Biochemist: The target is a dinitrogenase iron-molybdenum cofactor biosynthesis domain-containing protein from Chloroflexota.

Its sequence is: MKIIISAKSNQLEGSPDERFGRAAWLIKVDSATGEWQAFPNPGANQSGGAGVAAAQFVIDQKADAVISGDFGPHASRALKAAHIEMYILTGAADSLKKAMELFSQSLLPVFQP

The starting minibinder is: MSARERRARDIRVARMLIRELLKMYMGGEEVAAIRAWADEALRKAPEANKPVYRRVKGFFFRLVRALEAERQQHQ

Predicted structure:
Amino acid sequence: MKIIISAKSNQLEGSPDERFGRAAWLIKVDSATGEWQAFPNPGANQSGGAGVAAAQFVIDQKADAVISGDFGPHASRALKAAHIEMYILTGAADSLKKAMELFSQSLLPVFQP
Amino acid sequence: MSARERRARDIRVARMLIRELLKMYMGGEEVAAIRAWADEALRKAPEANKPVYRRVKGFFFRLVRALEAERQQHQ
């Protein structure tokens, strides 16, 4: 399963970022292998349409799910139309590693746009 | 084809089509050119896929209209 998490840094011990479109990093994780890669978020430097740019990247990466907090209406509509599941960071998800643990335990809420 | 298999096909088609449309839009293609591409893609699509093509096309151009309207309102 390919999962993307919005993040403040490129390290798994670093903090997630609740902002989907404006987070500095998008971290792609393969939940089956544990492999991961950090990408600069193409939305972070957009003057407008940050959420759509981030969503386009997620779709290009063929992700199955995204973990974030504030998706915005345009990003969430694009991700939903592409059948990409959206999950919400909770306060317990204080690192990317912890966010993935909570996700694997089905403890992150589903975002319902 | 089973309902499960039809759903899986529809998901694959929707993902492919949205990817192409967003790629064109974010790459700076004119909206009219993207619409012509989408109309042609729908016309050429297998009949079994046309409902998914129509649904995604409708969604995409509603999204574009909303984005363009926001840019003109004060952004």

Everything said here about binding is inferred from predicted structures, with nothing measured.

What happens with Ile18Met, in the binder's first helix?

Structural biologist: It gives a predicted gain and is kept. Ile18 rests against the target's Ala81, while methionine also reaches Ala78 and Ala82. A longer, flexible side chain probably spreads better over these small, nonpolar residues. Other contacts shift too, and binder Arg55 gains a hydrogen bond to target His83.

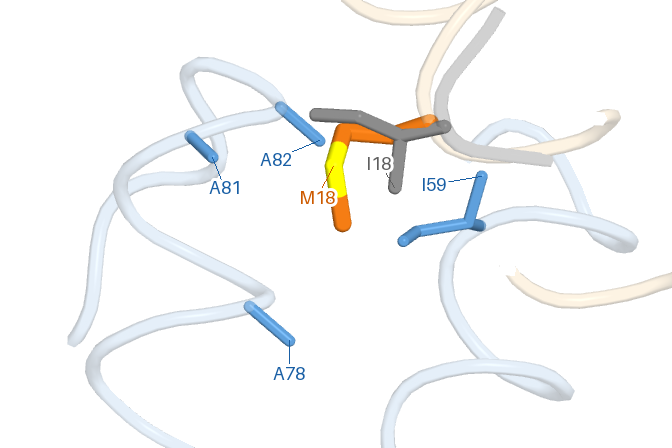
Ile18Met, with the old side chain in gray, the new one in orange, and target Ile59, Ala78, Ala81 and Ala82 in blue. Only one of the repeated predictions is pictured each time, with dashes for its possible hydrogen bonds; the description keeps to bonds found in a majority of the models.

Biochemist: How about Leu63Ser, in the third helix?

Structural biologist: That is a large predicted loss, so leucine stays. Leu63 lies against the target's His74, Arg77 and Ala78, whereas the serine variant cannot be placed reliably on the target. Serine is probably too small and polar to cover that face of the target helix.

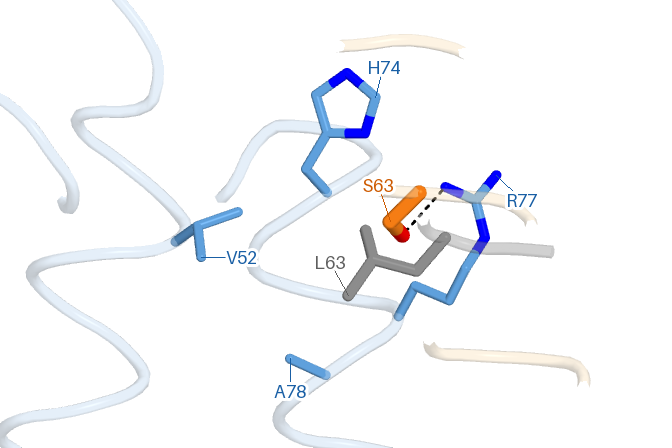
Leu63Ser beside target Val52, His74, Arg77 and Ala78.

Biochemist: And Glu70Leu, farther along that binder helix?

Structural biologist: Another large loss is predicted. Glu70 hydrogen-bonds to the target's His74, and with leucine no dependable complex emerges. Leucine's side chain cannot make that bond, which suggests that the histidine needs a polar partner here.

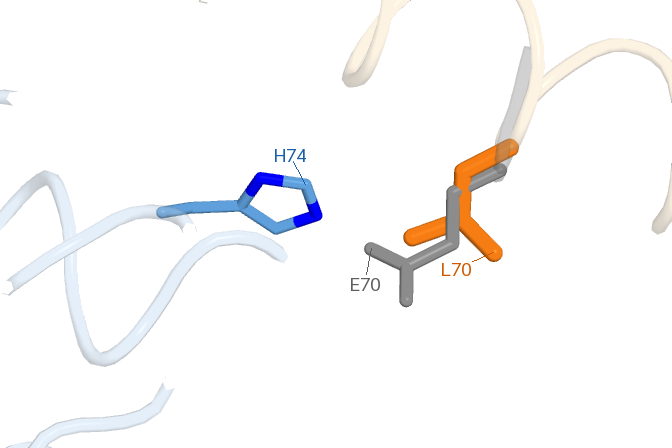
Glu70Leu next to target His74.

Biochemist: What does the charge reversal Arg62Asp do?

Structural biologist: It brings a predicted gain and joins Met18 in the best design so far. From the third helix, either side chain only grazes the target's Arg77, while binder Met26 picks up a contact with target Val52. Removing a positive charge beside Arg77 may relieve repulsion.

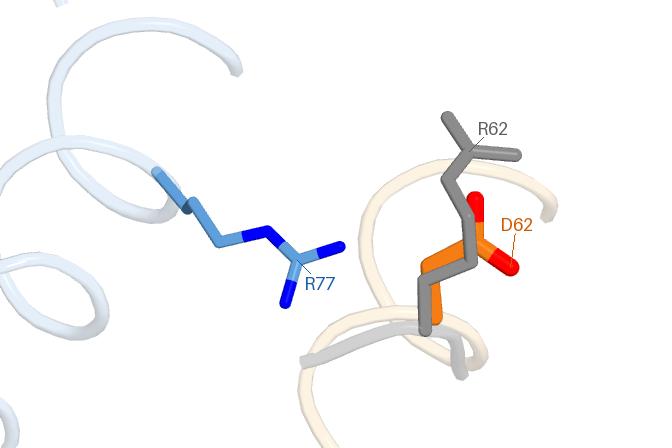
Arg62Asp near target Arg77.

Biochemist: What comes of Met18Trp + Asp62Leu?

Structural biologist: The pair causes a large predicted loss and is dropped. Met18 covers the target's Ala78, Ala81 and Ala82, and Asp62 sits near its Arg77, but the variant has no convincing docked position. Tryptophan may be too bulky, or leucine a poor neighbor for a charge; this step cannot separate the two.

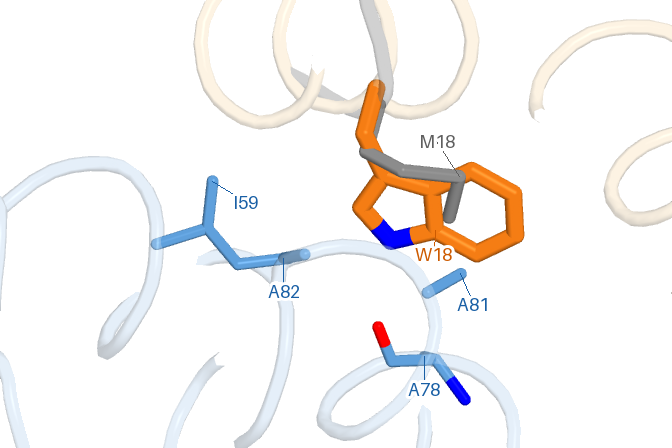
Met18Trp among target Ile59, Ala78, Ala81 and Ala82.

Biochemist: How does Arg19Gly fare, in the first helix?

Structural biologist: The prediction is about unchanged, and arginine is retained. Arg19 leans on the target's Ile59 and forms a salt bridge with its Asp60, while glycine merely brushes Ile59. That salt bridge apparently adds little, as is common for charge pairs exposed to water.

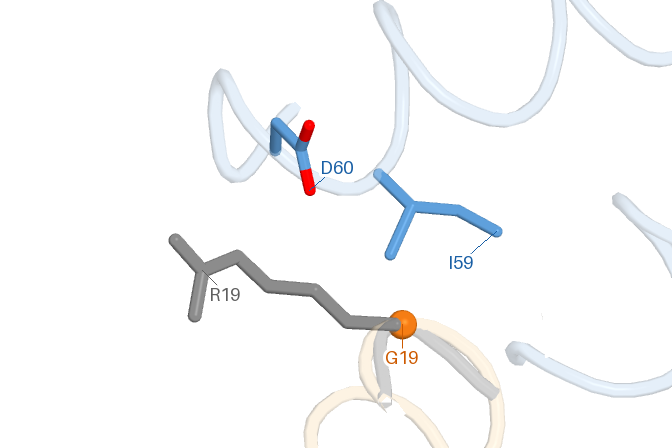
Arg19Gly with target Ile59 and Asp60.

Biochemist: And Leu22Asn, one turn along?

Structural biologist: Predicted binding suffers a large loss. Leu22 presses against the target's Gln56, and with asparagine the binder's placement becomes uncertain. Although glutamine has a polar tip, its nonpolar stem and the nearby target Val52 and Ile59 probably suit leucine better than an amide.

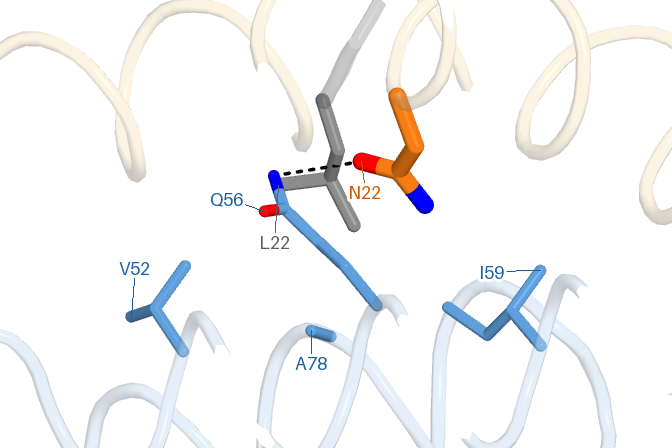
Leu22Asn amid target Val52, Gln56, Ile59 and Ala78.

Biochemist: What about Arg15Leu, also in the first helix?

Structural biologist: It too is a large predicted loss. Arg15 makes a salt bridge with the target's Asp64, hydrogen-bonds to the backbone of its Ala82 and His83, and lies against Ala82. Leucine can supply none of those polar interactions, which may be why no trustworthy complex is modelled.

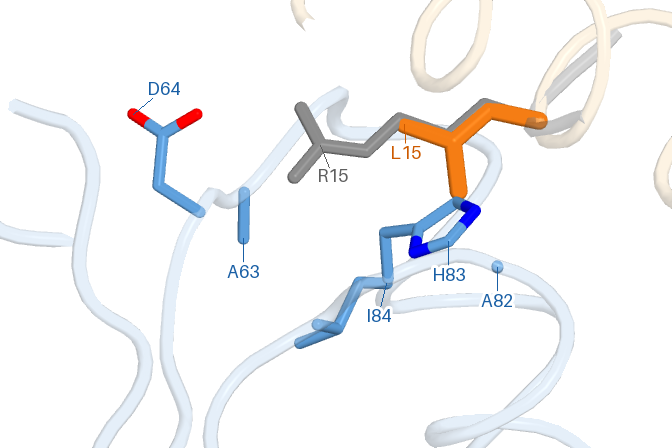
Arg15Leu, laid onto the earlier design's pose, with target Ala63, Asp64, Ala82, His83 and Ile84.

Biochemist: What is the result for Met26Trp?

Structural biologist: A large predicted loss, so methionine remains. Late in the first helix, Met26 fits against the target's Val52, Ala53 and Gln56. The tryptophan variant finds no clear binding arrangement, perhaps because its rigid rings cannot adapt to that surface.

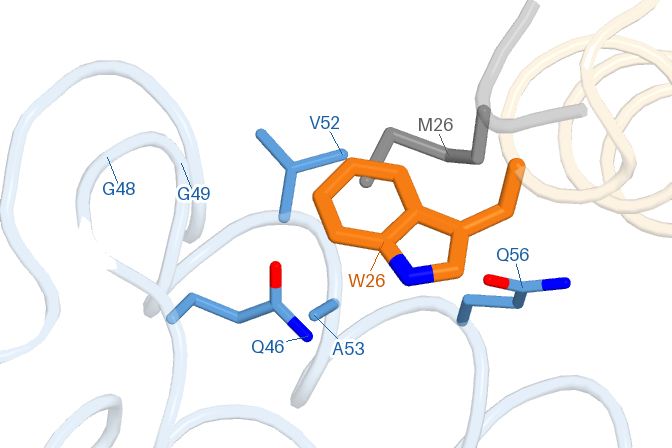
Met26Trp facing target residues including Val52, Ala53 and Gln56.

Biochemist: How does Arg55Val + Asp62Trp compare, with both replacements in the third helix?

Structural biologist: Together they produce a large predicted loss. Arg55 touches and hydrogen-bonds to the target's His83, and Asp62 lies near its Arg77; the variant's contacts are too uncertain to describe. The missing hydrogen bond, the added bulk or both could be responsible.

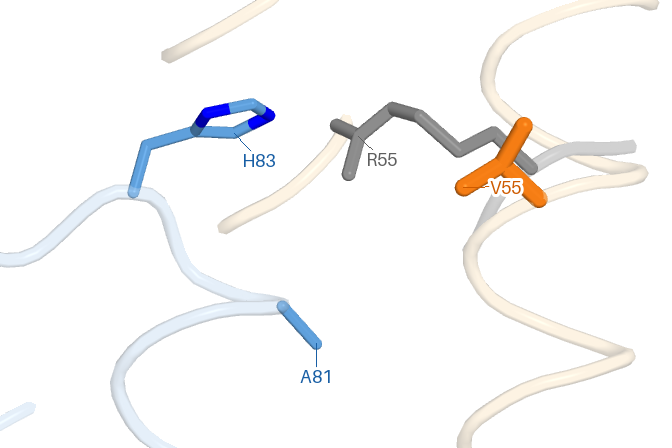
Arg55Val near target Ala81 and His83.

Biochemist: And Glu30Ser, in a binder loop?

Structural biologist: Predicted binding holds level, and the replacement is not carried forward. Neither residue has a lasting contact with the target, which fits the result. Binder Met26 loses its packing with target Val52, and binder Arg55 with target His83, at no evident cost.

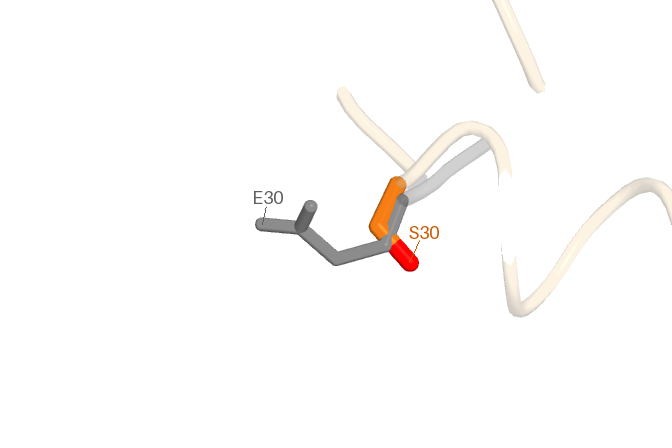
Glu30Ser, with no target residue close enough to be drawn.

Biochemist: What does Val56Trp do in the third helix?

Structural biologist: It leads to a large predicted loss. Both residues only skim the target's Ala81, so the local contacts do not explain it. Elsewhere, binder Arg55 loses its hydrogen bond to target His83, Arg19 loses its salt bridge to target Asp60, and Met18 trades target Ala81 for Ile59. The large ring may disturb how the binder's helices sit.

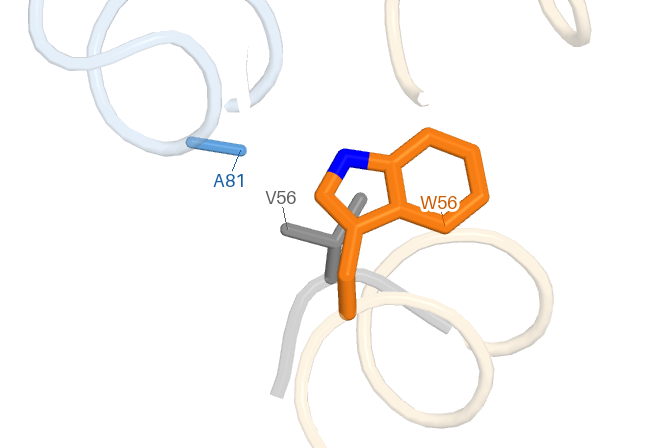
Val56Trp beside target Ala81.

Biochemist: What about Leu63Ile?

Structural biologist: This is a predicted gain, and Ile63 is kept along with Met18 and Asp62. In the best design so far, Leu63 contacts the target's His74; isoleucine instead meets Arg77 and Ala78. Binder Arg55 adds hydrogen bonds to the backbone of target Lys80 and Ala81, while Met18 moves from the target's alanines to its Ile59. Unlike serine, isoleucine preserves nonpolar bulk, and its different branching may seat the helix better.

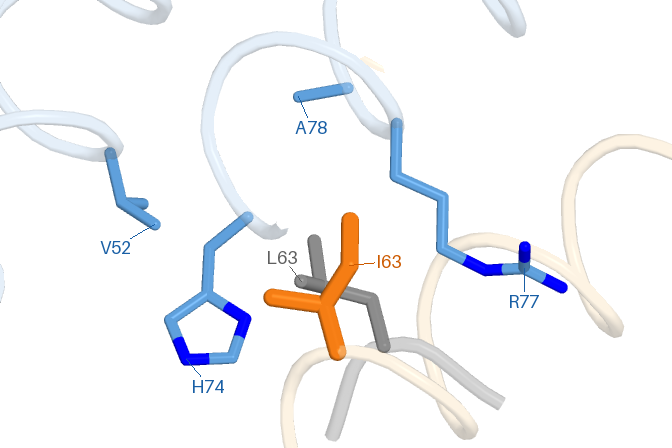
Leu63Ile with target Val52, His74, Arg77 and Ala78.

Biochemist: How does Arg15Trp + Leu67Thr turn out?

Structural biologist: The predicted loss is large. Trp15 lies against the target's Ile59, Lys62 and Ala82 but gives up arginine's salt bridge and backbone hydrogen bonds. In the third helix, Leu67 rests on target His74, whereas threonine only grazes Gly49 and Val52. Binder Arg55 also loses its backbone bonds, and new contacts elsewhere do not compensate. Either replacement could account for the loss.

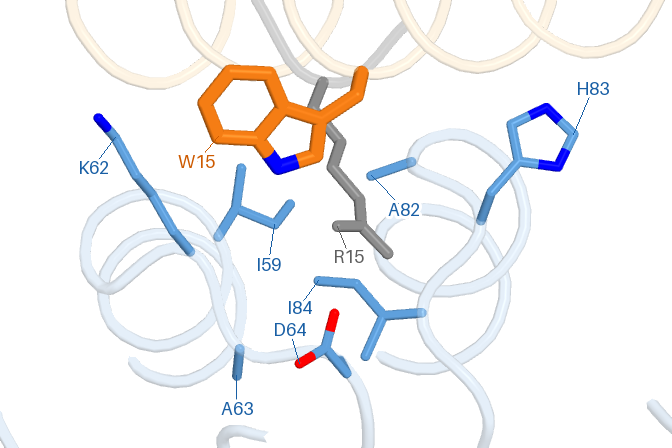
Arg15Trp among target residues including Ile59, Lys62, Asp64, Ala82 and His83.

Biochemist: And Asp62Ser?

Structural biologist: It makes little predicted difference, so aspartate stays. Each has only a glancing contact with the target's Arg77. Since a neutral residue does about as well, the earlier gain here probably owes more to removing arginine than to adding a negative charge.

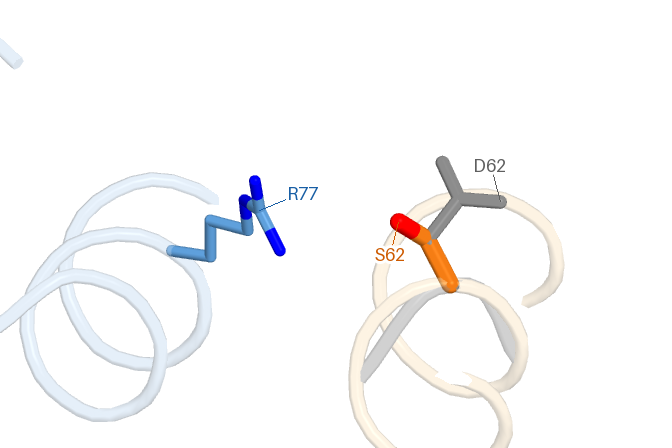
Asp62Ser next to target Arg77.

Biochemist: What happens with Arg19Gly + Phe59Val?

Structural biologist: A gain is predicted, and both replacements are carried forward. In the binder's third helix, Phe59 touches the target's Arg77, Lys80 and Ala81, and valine keeps Arg77 and Ala81. Gly19 gives up the salt bridge to target Asp60, but binder Lys23 takes it over. Met18 regains target Ala78, and Ile63 reaches target His74. The smaller valine may let the helices settle, since Arg19Gly alone is neutral in an earlier design, but Phe59Val is not isolated, so the gain belongs to the pair.

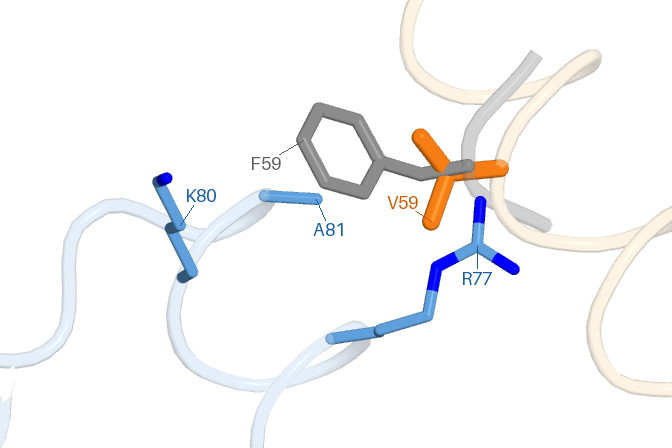
Phe59Val against target Arg77, Lys80 and Ala81.

Biochemist: What does Met26Arg change?

Structural biologist: The predicted result is a tie, and methionine is retained. Met26 contacts the target's Val52 and Ala53, while arginine contacts Ala53 and Gln56 and hydrogen-bonds to the latter. Binder Lys23 loses its salt bridge. Set beside the tryptophan result, this suggests that a long, flexible side chain suits the position, charged or not.

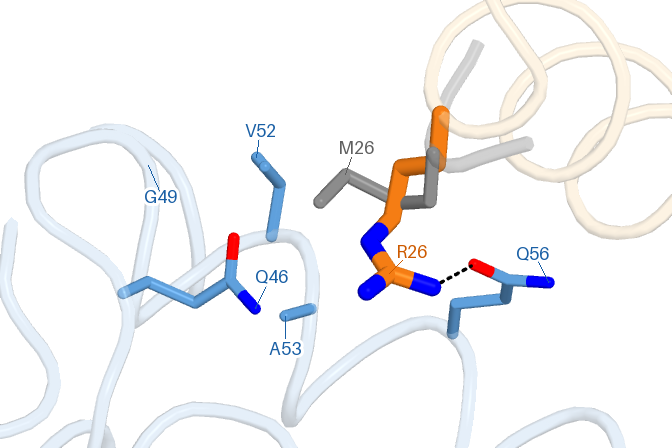
Met26Arg with target Gln46, Gly49, Val52, Ala53 and Gln56.

Biochemist: How about Ala14Asp, in the first helix?

Structural biologist: That comes out as a predicted loss. Ala14 sits lightly by the target's Ala81, Ala82 and His83. Aspartate gains a hydrogen bond to His83, but binder Met18 loses target Ile59 and Ala78, and Arg55 loses its bond to the backbone of target Ala81. The new bond seems to come at the expense of the surrounding fit.

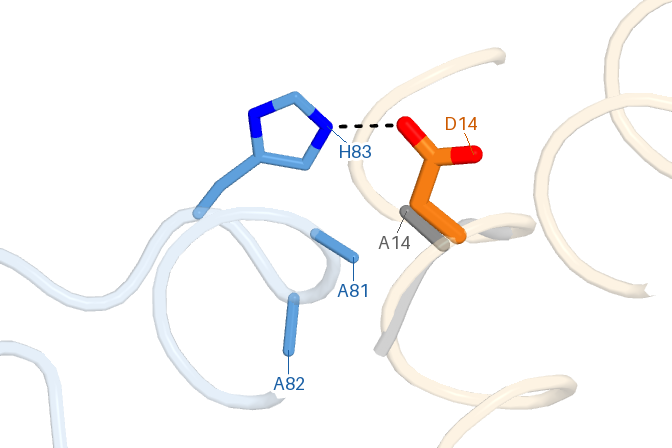
Ala14Asp beside target Ala81, Ala82 and His83.

Biochemist: And Ala66Glu, in the third helix?

Structural biologist: Predicted binding is much the same, so alanine stays. Ala66 hardly reaches the target's His74, whereas glutamate hydrogen-bonds to it and forms a salt bridge with target Arg77. However, binder Asp62 loses the salt bridge it now makes with Arg77, and Glu70 loses its packing against His74. The glutamate appears to take over its neighbors' partners without adding much.

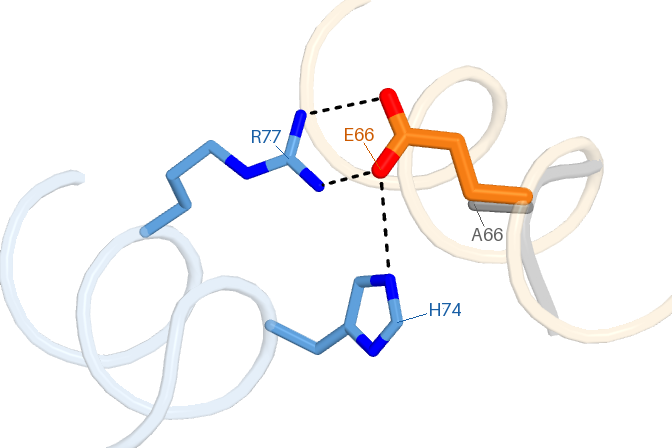
Ala66Glu near target His74 and Arg77.

Biochemist: Which design is best overall?

Structural biologist: The one with Ile18Met + Arg19Gly + Phe59Val + Arg62Asp + Leu63Ile. It shows a large predicted gain over the start, and its interface is modelled with confidence.

Its sequence is: MSARERRARDIRVARMLMGELLKMYMGGEEVAAIRAWADEALRKAPEANKPVYRRVKGVFFDIVRALEAERQQHQ

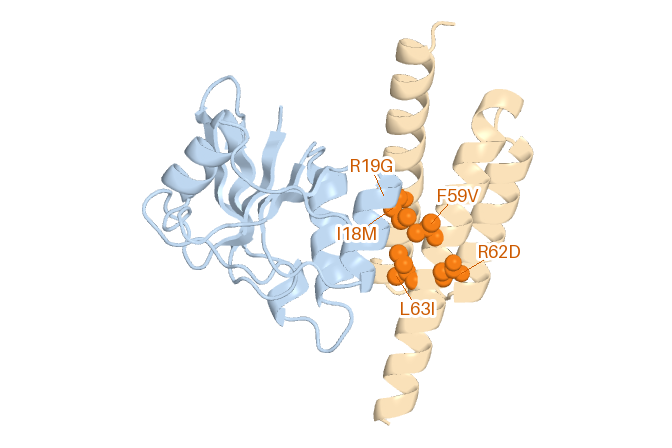
The whole final complex, with the target in pale blue, the binder in pale orange and the side chains that differ from the start as orange spheres.

Biochemist: What does this target want from a binder?

Structural biologist: The predictions favor two helices presenting moderately sized nonpolar side chains. On the binder's first helix, Met18 covers target Ile59 and Ala78, Leu22 meets target Gln56, and a flexible residue at 26 lies by target Ala53. On the third, Val59, Ile63 and Leu67 follow the target helix from Ala81 back to His74.

They also favor polar anchors around that patch: binder Arg15 for target Asp64 and the backbone of Ala82 and His83, and binder Glu70 for target His74. Binder Arg55 bonds to target Ala81 and His83, though its contribution, like Leu67's, is not isolated. Near target Arg77, aspartate or serine at binder position 62 is preferred to arginine.

The predictions argue against small polar residues at binder positions 22 and 63, leucine at 15 or 70, aspartate at 14, and tryptophan at 26 or 56. Every paired replacement containing tryptophan also loses. An extra hydrogen bond or salt bridge brings no expected benefit in these steps when it displaces contacts the binder already has.